The target is a SnoaL-like domain-containing protein.

Target sequence: MTTTQLDDTARNIAVTKALFLAFGAKDIPAILEFLHPEAVIEFYGPTTIPYAGIYRGKDKCERFFERVLSSVDIHQFDAEEFIAERDKVVVTGHLNLTARSTGRSIDSDFVHVITLKDRKWLRFRDFMNTSVAVAAFS

Starting nanobody, numbered sequentially along its chain: QVQLVESGGGLVQPGGSLRLSCAASGFNFSKALMIWVRQAPGKGPEWIAYIVKNVALLRDDSTKGRFTISRDNAKNTLYLQMTSLKPEDTALYYCARTDLKNIQKRYRGPGTQVTVSS

Co-folded model of the target and the binder:
């Protein structure tokens, strides 16, 4: 493991933590500054979940965060483990949300797989228990 | 028990420089996620800089190469070095500590006023 590689993974973790804090503050402009111009966000699930799908480029990624923040109330969004190697950071944690449309709860672990380039998020793959999210938005 | 006290603000002419300090106590400073936030009159708070351990991250669109964040863990002090100051930088500046396990809870200081005026 080289000194440059250690510096890169520490920076990638720091960028990822800063984006989580910006999300907690609902500061979309700050979130966008941590996204690569060619960023892609992928939330896997059916269209029952308002923010599911693939979002390519910063304009579409902004829409993803707008949809998330308008669709749910956040009670818990804990980033618990950060696992980094090369250009990737994997975050595990737990979320507890309320779907605004129904008032129903979404209680799930999550895994975020993030690829970074130039200290910005290039690809964000958002995994959670979508059966709970579908139930909440139905 | 958590205390954050900012200092170093004041009146400065456009193009000037200031260094803000944030003295911290009551928590493990070296491990904390620290931020600088500013709030202009009549506006909402704006996050300007983050430091995670010793990795500094700055907002490009508002502080573009003019601000530097740092920390001195031996003195439990967070710094914001500001250069090339503009009237748009006029605001109350405060430091904050936050936690990834309670992202909505913040501990902040009372702030220090920065006024950039000719």
């Amino acid at each position: 493991m080289t000194t440059t590689q250690l510096d890169d993974t520490a920076r990638n973790i720091a960028v990822t933590k800063a984006l989580f804090l910006a999300f907690g503050a609902k500061d979309i402009p700050a979130i966008l500054e941590f996204l690569h111009p060619e960023a892609v966000i992928e939330f896997y699930g059916p269209t029952t979940i308002p923010y599911a799908g693939i979002y390519r480029g910063k304009d579409k990624c902004e829409r993803f965060f707008e949809r998330v923040l308008s669709s749910v109330d956040i009670h818990q969004f804990d980033a618990e483990e950060f696992i980094a190697e090369r250009d990737k950071v994997v975050v595990t944690g737990h979320l507890n949300l309320t779907a605004r449309s129904t008032g129903r709860s979404i209680d799930s672990d999550f895994v975020h797989v993030i690829t970074l380039k130039d200290r910005k998020w290039l690809r964000f793959r958002d995994f959670m228990n979508t059966s709970v999210a579908v139930a909440a938005f139905s | 028990q958590v205390q954050l006290v900012e200092s170093g603000g004041g009146l400065v002419q456009p193009g000037g420089s200031l260094r803000l300090s944030c003295a911290a106590s009551g928590f493990n400073f070296s491990k904390a996620l620290m931020i600088w936030v500013r709030q202009a009159p009549g506006k909402g708070p704006e996050w300007i800089a983050y430091i995670v351990k010793n990795v500094a991250l700055l907002r490009d669109d508002s502080t573009k190469g003019r601000f530097t964040i740092s920390r001195d863990n031996a003195k439990n002090t967070l710094y914001l070095q500001m250069t090339s100051l503009k009237p748009e930088d006029t605001a109350l500046y405060y430091c904050a500590r936050t936690d990834l396990k309670n992202i909505q809870k913040r501990y902040r200081g009372p702030g220090t006023q920065v006024t950039v005026s000719s």

Every structure and binding outcome described here comes from computational prediction rather than measurement.

What does Leu57→Trp + Arg59→Tyr do to the starting template? In the nanobody's CDR2 loop, Leu57 rests on the target's helical Ala14 and Val15, while Arg59 forms a salt bridge with target Glu33.

Result: Computed binding goes down sharply, and no reliable bound pose emerges. Crowding by tryptophan and loss of the charge pair could both contribute.

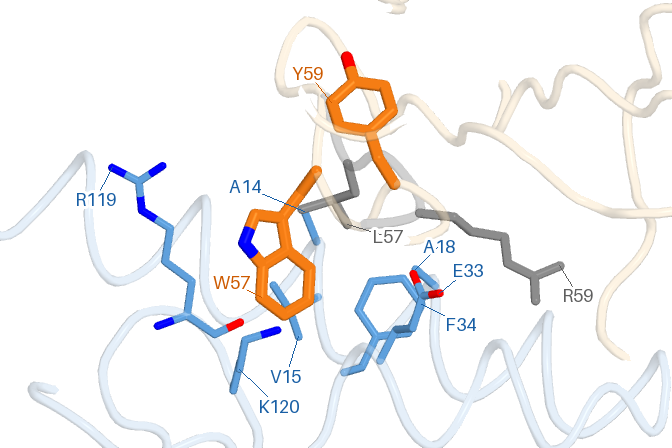
Leu57→Trp + Arg59→Tyr overlaid on the template's pose, with old side chains gray, new ones orange, and target residues, including Ala14, Val15 and Glu33, blue. Each close-up shows one of several predicted models, with close polar atoms joined by dashes; the text goes by what most predictions agree on, which may be fewer bonds.

How does Val52→Lys + Leu58→Lys fare in CDR2? Val52 touches target Ala14, whereas Leu58 has no consistent partner.

Result: The mutant ranks worse, and its placement is uncertain. Lys52 may be repelled by the target's nearby Lys17.

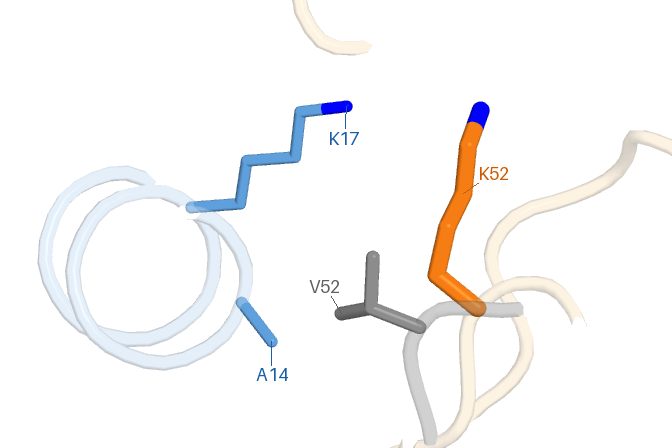
Val52→Lys beside target Ala14 and Lys17.

What about Leu57→Asp + Arg59→Lys, replacing the residues that meet target Ala14, Val15 and Glu33?

Result: This pair is predicted to bind more weakly, with no dependable pose. Lysine preserves the positive charge, so the likelier problem is aspartate facing a nonpolar patch.

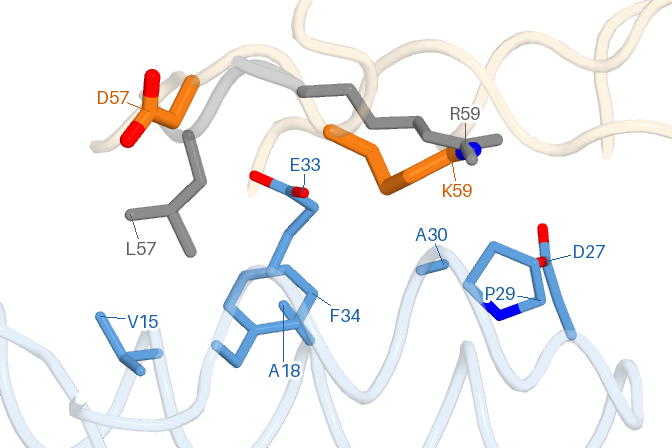
Leu57→Asp + Arg59→Lys near target Val15, Ala18 and Glu33.

What happens with Tyr50→Met + Leu100→Ile? Tyr50 in CDR2 covers target Ala18 and Leu21, and Leu100 in CDR3 nestles among target Lys17, Leu21 and Phe82.

Result: The ranking barely moves, so the template stays. Both replacements keep the same partners, and binder Arg59 adds contact with target Pro29. These sites seem to accept other hydrophobic shapes.

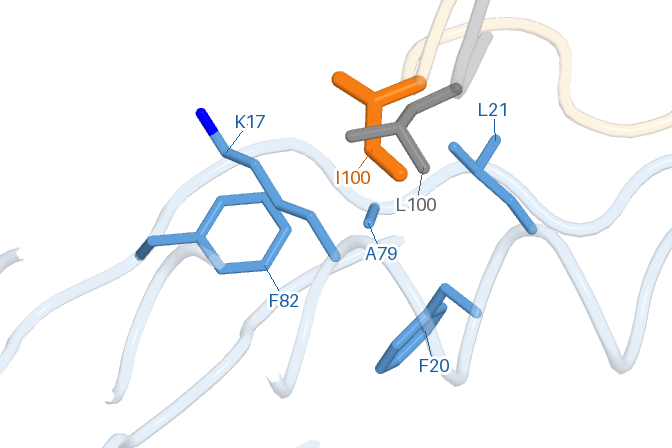
Leu100→Ile among target Lys17, Leu21 and Phe82.

Where does Leu57→Tyr + Lys101→Asn rank? Leu57 lies against target Ala14 and Val15, while Lys101 in CDR3 only grazes target Asp78 and Ala79.

Result: It ranks worse and cannot be placed with confidence. An aromatic ring at 57 may fit the helix poorly, though Asn101 could share the blame.

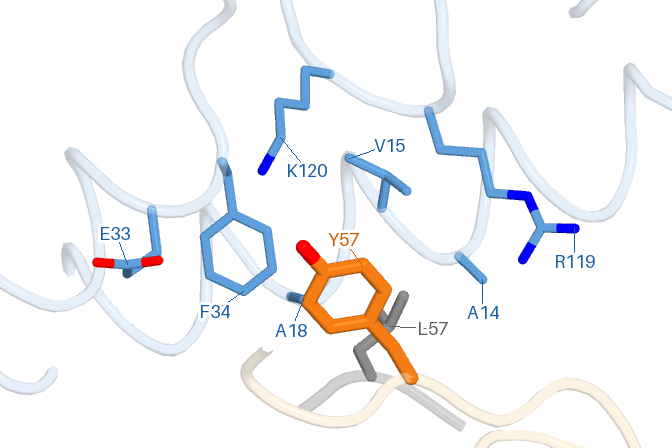
Leu57→Tyr near target Ala14, Val15 and Ala18.

What do the rings of Val52→Tyr + Leu100→Tyr bring? They replace aliphatic side chains, one on target Ala14 and the other among target Lys17, Leu21 and Phe82.

Result: Computed binding goes down, leaving no trustworthy pose. Either site may be too cramped for tyrosine.

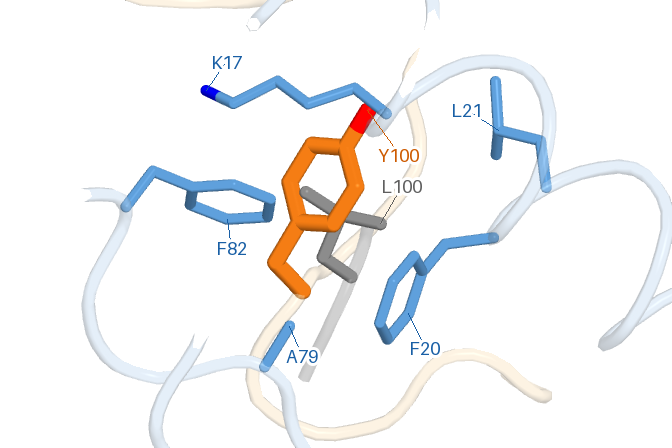
Leu100→Tyr beside target Lys17, Leu21 and Phe82.

How does CDR3 respond to Asn102→Gln + Ile103→Leu? Asn102 brushes target Asp78, and Ile103 sits against target Gly24 and Phe77.

Result: Predicted binding is essentially unchanged, and neither mutation is kept. Gln102 remains peripheral, while Leu103 retains target Phe77 and trades Gly24 for Phe20. Binder Arg59 loses its packing against target Glu33. Similar chemistry probably explains the similar ranking.

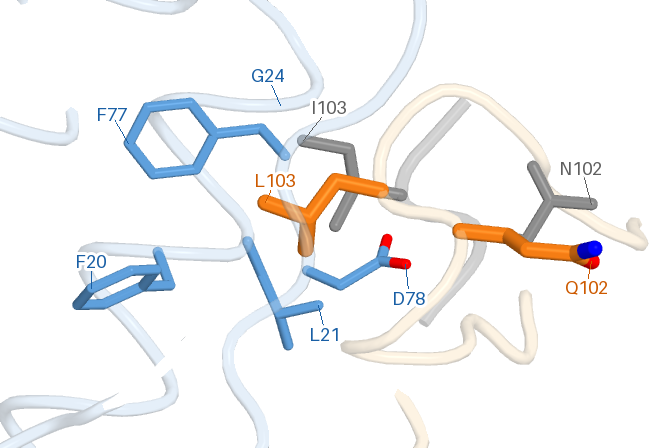
Asn102→Gln + Ile103→Leu with target Phe20, Gly24, Phe77 and Asp78.

What does Leu100→Glu do alone? It puts an acid where leucine touches target Lys17, Leu21 and Phe82.

Result: Weaker binding is predicted, without a convincing pose. Despite the nearby lysine, stripping water from a carboxylate in this largely nonpolar pocket probably costs too much.

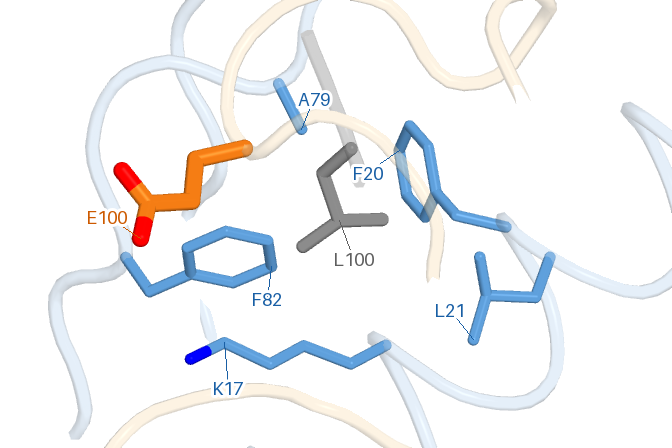
Leu100→Glu among target Lys17, Phe20, Leu21 and Phe82.

And what does Val52→Asp do alone? It puts an acid where valine touches target Ala14.

Result: Computed binding goes up, and this mutant becomes the template. Asp52 lies against target Lys17 and forms a salt bridge with it, the likely source of the gain. Position 52 appears better placed than 100 to meet that lysine's charged tip.

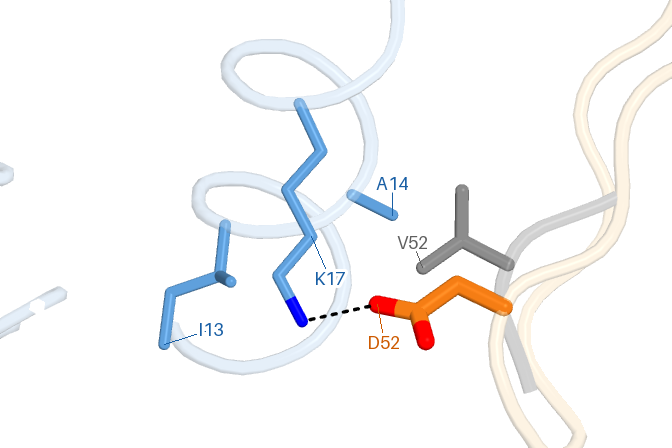
Val52→Asp beside target Ile13, Ala14 and Lys17.

What follows from Leu57→Arg + Leu100→Gly? Leu57 still covers target Ala14 and Val15. In this template, Leu100 contacts target Lys17, Leu21, Ala79 and Phe82, and its backbone hydrogen-bonds to that of Ala79.

Result: The mutant ranks far worse, its binding mode unresolved. Glycine presumably empties the pocket and loosens the loop, while arginine brings charge to a nonpolar surface.

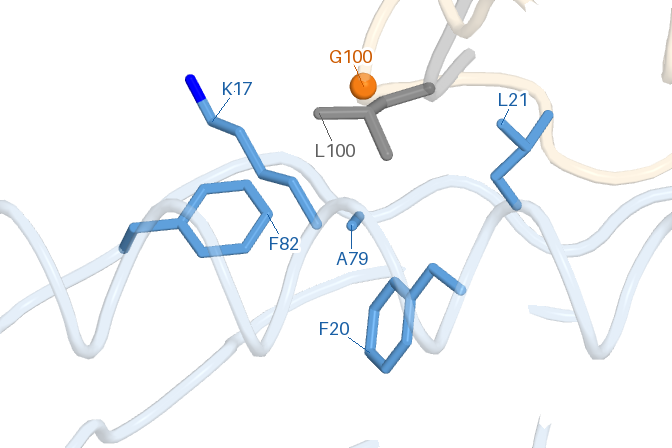
Leu100→Gly with target Lys17, Leu21, Ala79 and Phe82.

How does Leu33→Tyr + Tyr50→Leu compare? Leu33 in CDR1 touches target Lys17, and Tyr50 now spans target Ala14, Ala18 and Leu21.

Result: It is predicted to bind more weakly. Tyr33 meets target Lys17 and Leu21 and hydrogen-bonds to the backbone at Ala14 and Ala18, but Leu50 reaches only Ala18. Reduced coverage from position 50 may outweigh the new bonds.

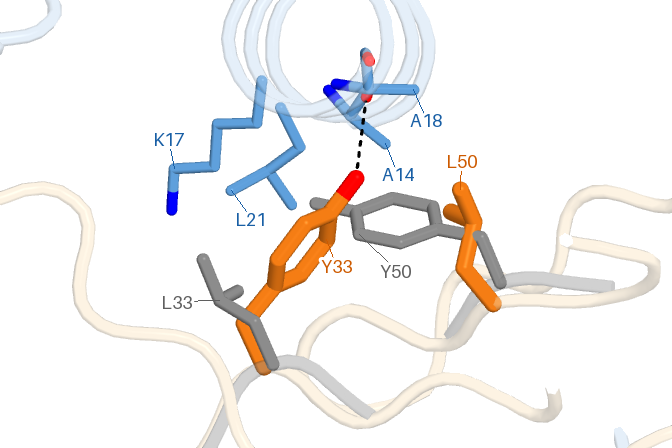
Leu33→Tyr + Tyr50→Leu along target Ala14, Lys17, Ala18 and Leu21.

What is the effect of Leu100→Thr + Gln104→Asn? Leu100 occupies the pocket by target Leu21 and Phe82, while Gln104 leans on target Gly24 and Ile74.

Result: Computed binding holds about level, and the template stands. Thr100 keeps most of the packing and the backbone pairing with target Ala79, adding further hydrogen bonding there. Asn104 bonds to the backbone of target Ile74. These polar interactions may offset the smaller nonpolar surface.

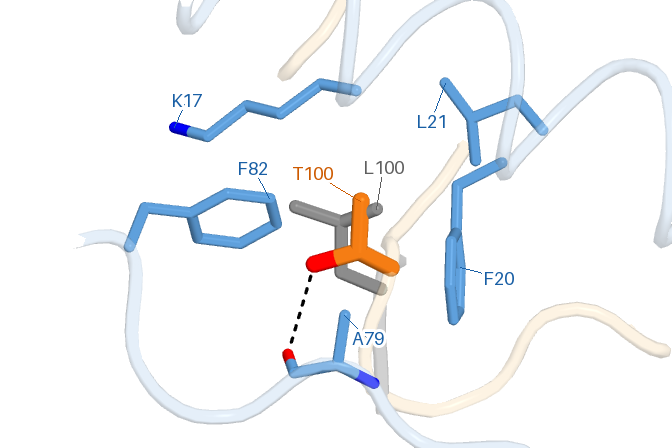
Leu100→Thr near target Leu21, Ala79 and Phe82.

What comes of Leu33→Ile + Leu100→Met? Both leucines touch target Lys17, with Leu100 also reaching target Leu21, Ala79 and Phe82.

Result: The mutant is predicted to bind more tightly, and both mutations enter the template. Ile33 shifts to target Leu21, while Met100 preserves leucine's contacts. Binder Asn102 gains backbone hydrogen bonds with target Phe77 and Asp78, Ile103 exchanges target Phe23 for Phe20, and Val55 leaves target Ala10. CDR3 may be seated better, though neither mutation can be credited alone.

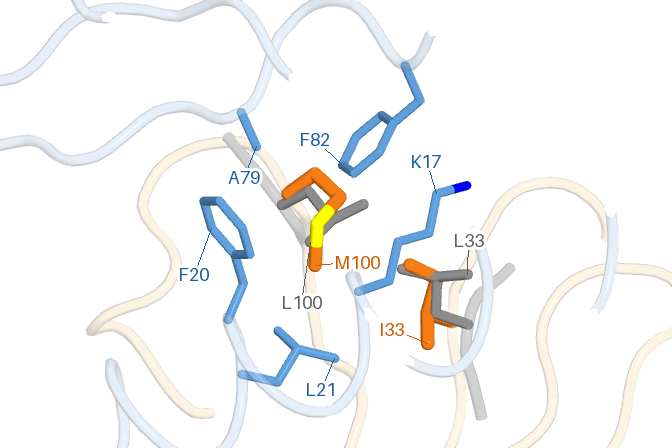
Leu33→Ile + Leu100→Met around target Lys17, Leu21 and Phe82.

Where does Thr98→Gly + Met100→Val land? Both CDR3 residues touch target Leu21, and Met100 also meets target Lys17, Ala79 and Phe82.

Result: It ranks better and takes over as the template. Gly98 hardly reaches target Leu21, and Val100 keeps the pocket contacts except packing on Ala79, whose backbone it still bonds to. Binder Ile33 picks up target Lys17 and Ile103 regains target Phe23, although CDR3 loses hydrogen bonds to target Phe77 and Asp78. Smaller side chains may let their neighbors settle closer.

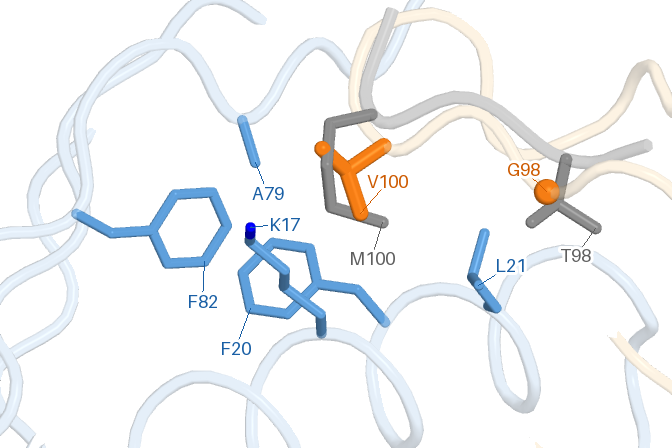
Thr98→Gly + Met100→Val beside target Lys17, Leu21, Ala79 and Phe82.

What does Asp52→Glu + Val55→Trp change in CDR2? Asp52 pairs with target Lys17, and Val55 sits on target Ala10, Arg11 and Ala14.

Result: Computed binding goes down, so the template is retained. Glu52 keeps the salt bridge, but Trp55 touches only target Ala10, and binder Arg106 loses its hydrogen bond to target Leu21's backbone. Tryptophan's bulk seems the likelier cause.

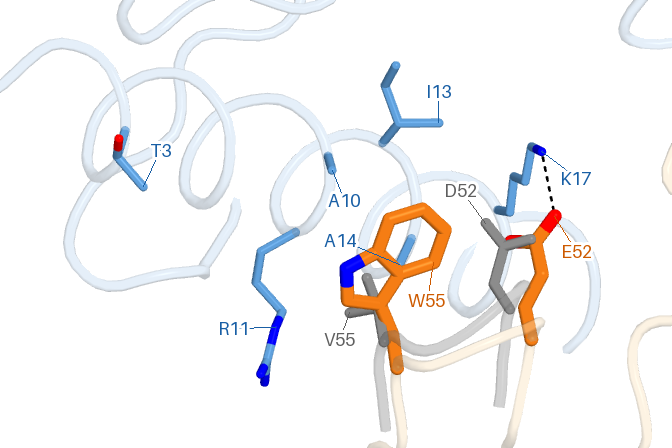
Asp52→Glu + Val55→Trp near target Ala10, Arg11, Ala14 and Lys17.

The best design overall carries Leu33→Ile + Val52→Asp + Thr98→Gly + Leu100→Val. It ranks far better than the start, and its interface is confidently predicted.

Final sequence: QVQLVESGGGLVQPGGSLRLSCAASGFNFSKAIMIWVRQAPGKGPEWIAYIDKNVALLRDDSTKGRFTISRDNAKNTLYLQMTSLKPEDTALYYCARGDVKNIQKRYRGPGTQVTVSS

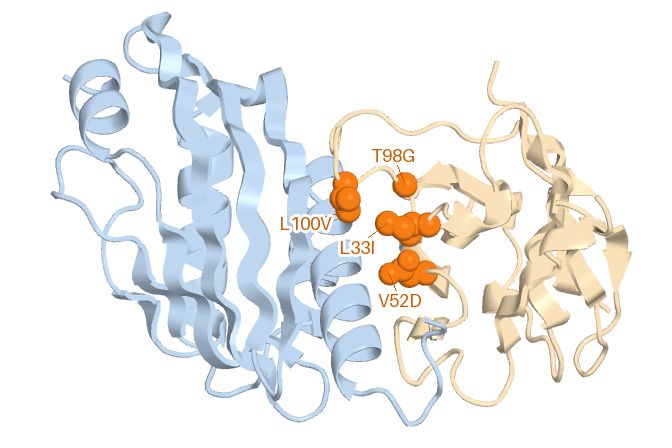
The final complex, with the target pale blue, the binder pale orange and side chains that differ from the start as orange spheres.

For this target, the predictions favor close nonpolar packing along the helix bearing Ala14, Lys17 and Leu21, supplied by binder Ile33, Tyr50, Val55 and Leu57. Salt bridges flank that patch, joining binder Asp52 to target Lys17 and binder Arg59 to target Glu33. In CDR3, they favor a modest, uncharged side chain at 100, best seen as valine alongside Gly98, with its backbone paired to target Ala79. An aliphatic residue at 103 suits target Phe20 and Phe77.

The clearest thing to avoid is an acid at binder position 100. On evidence from paired mutations only, the predictions also disfavor glycine or tyrosine at 100, charged or aromatic residues at 57, lysine or tyrosine at 52, tryptophan at 55, and moving the tyrosine from 50 to 33.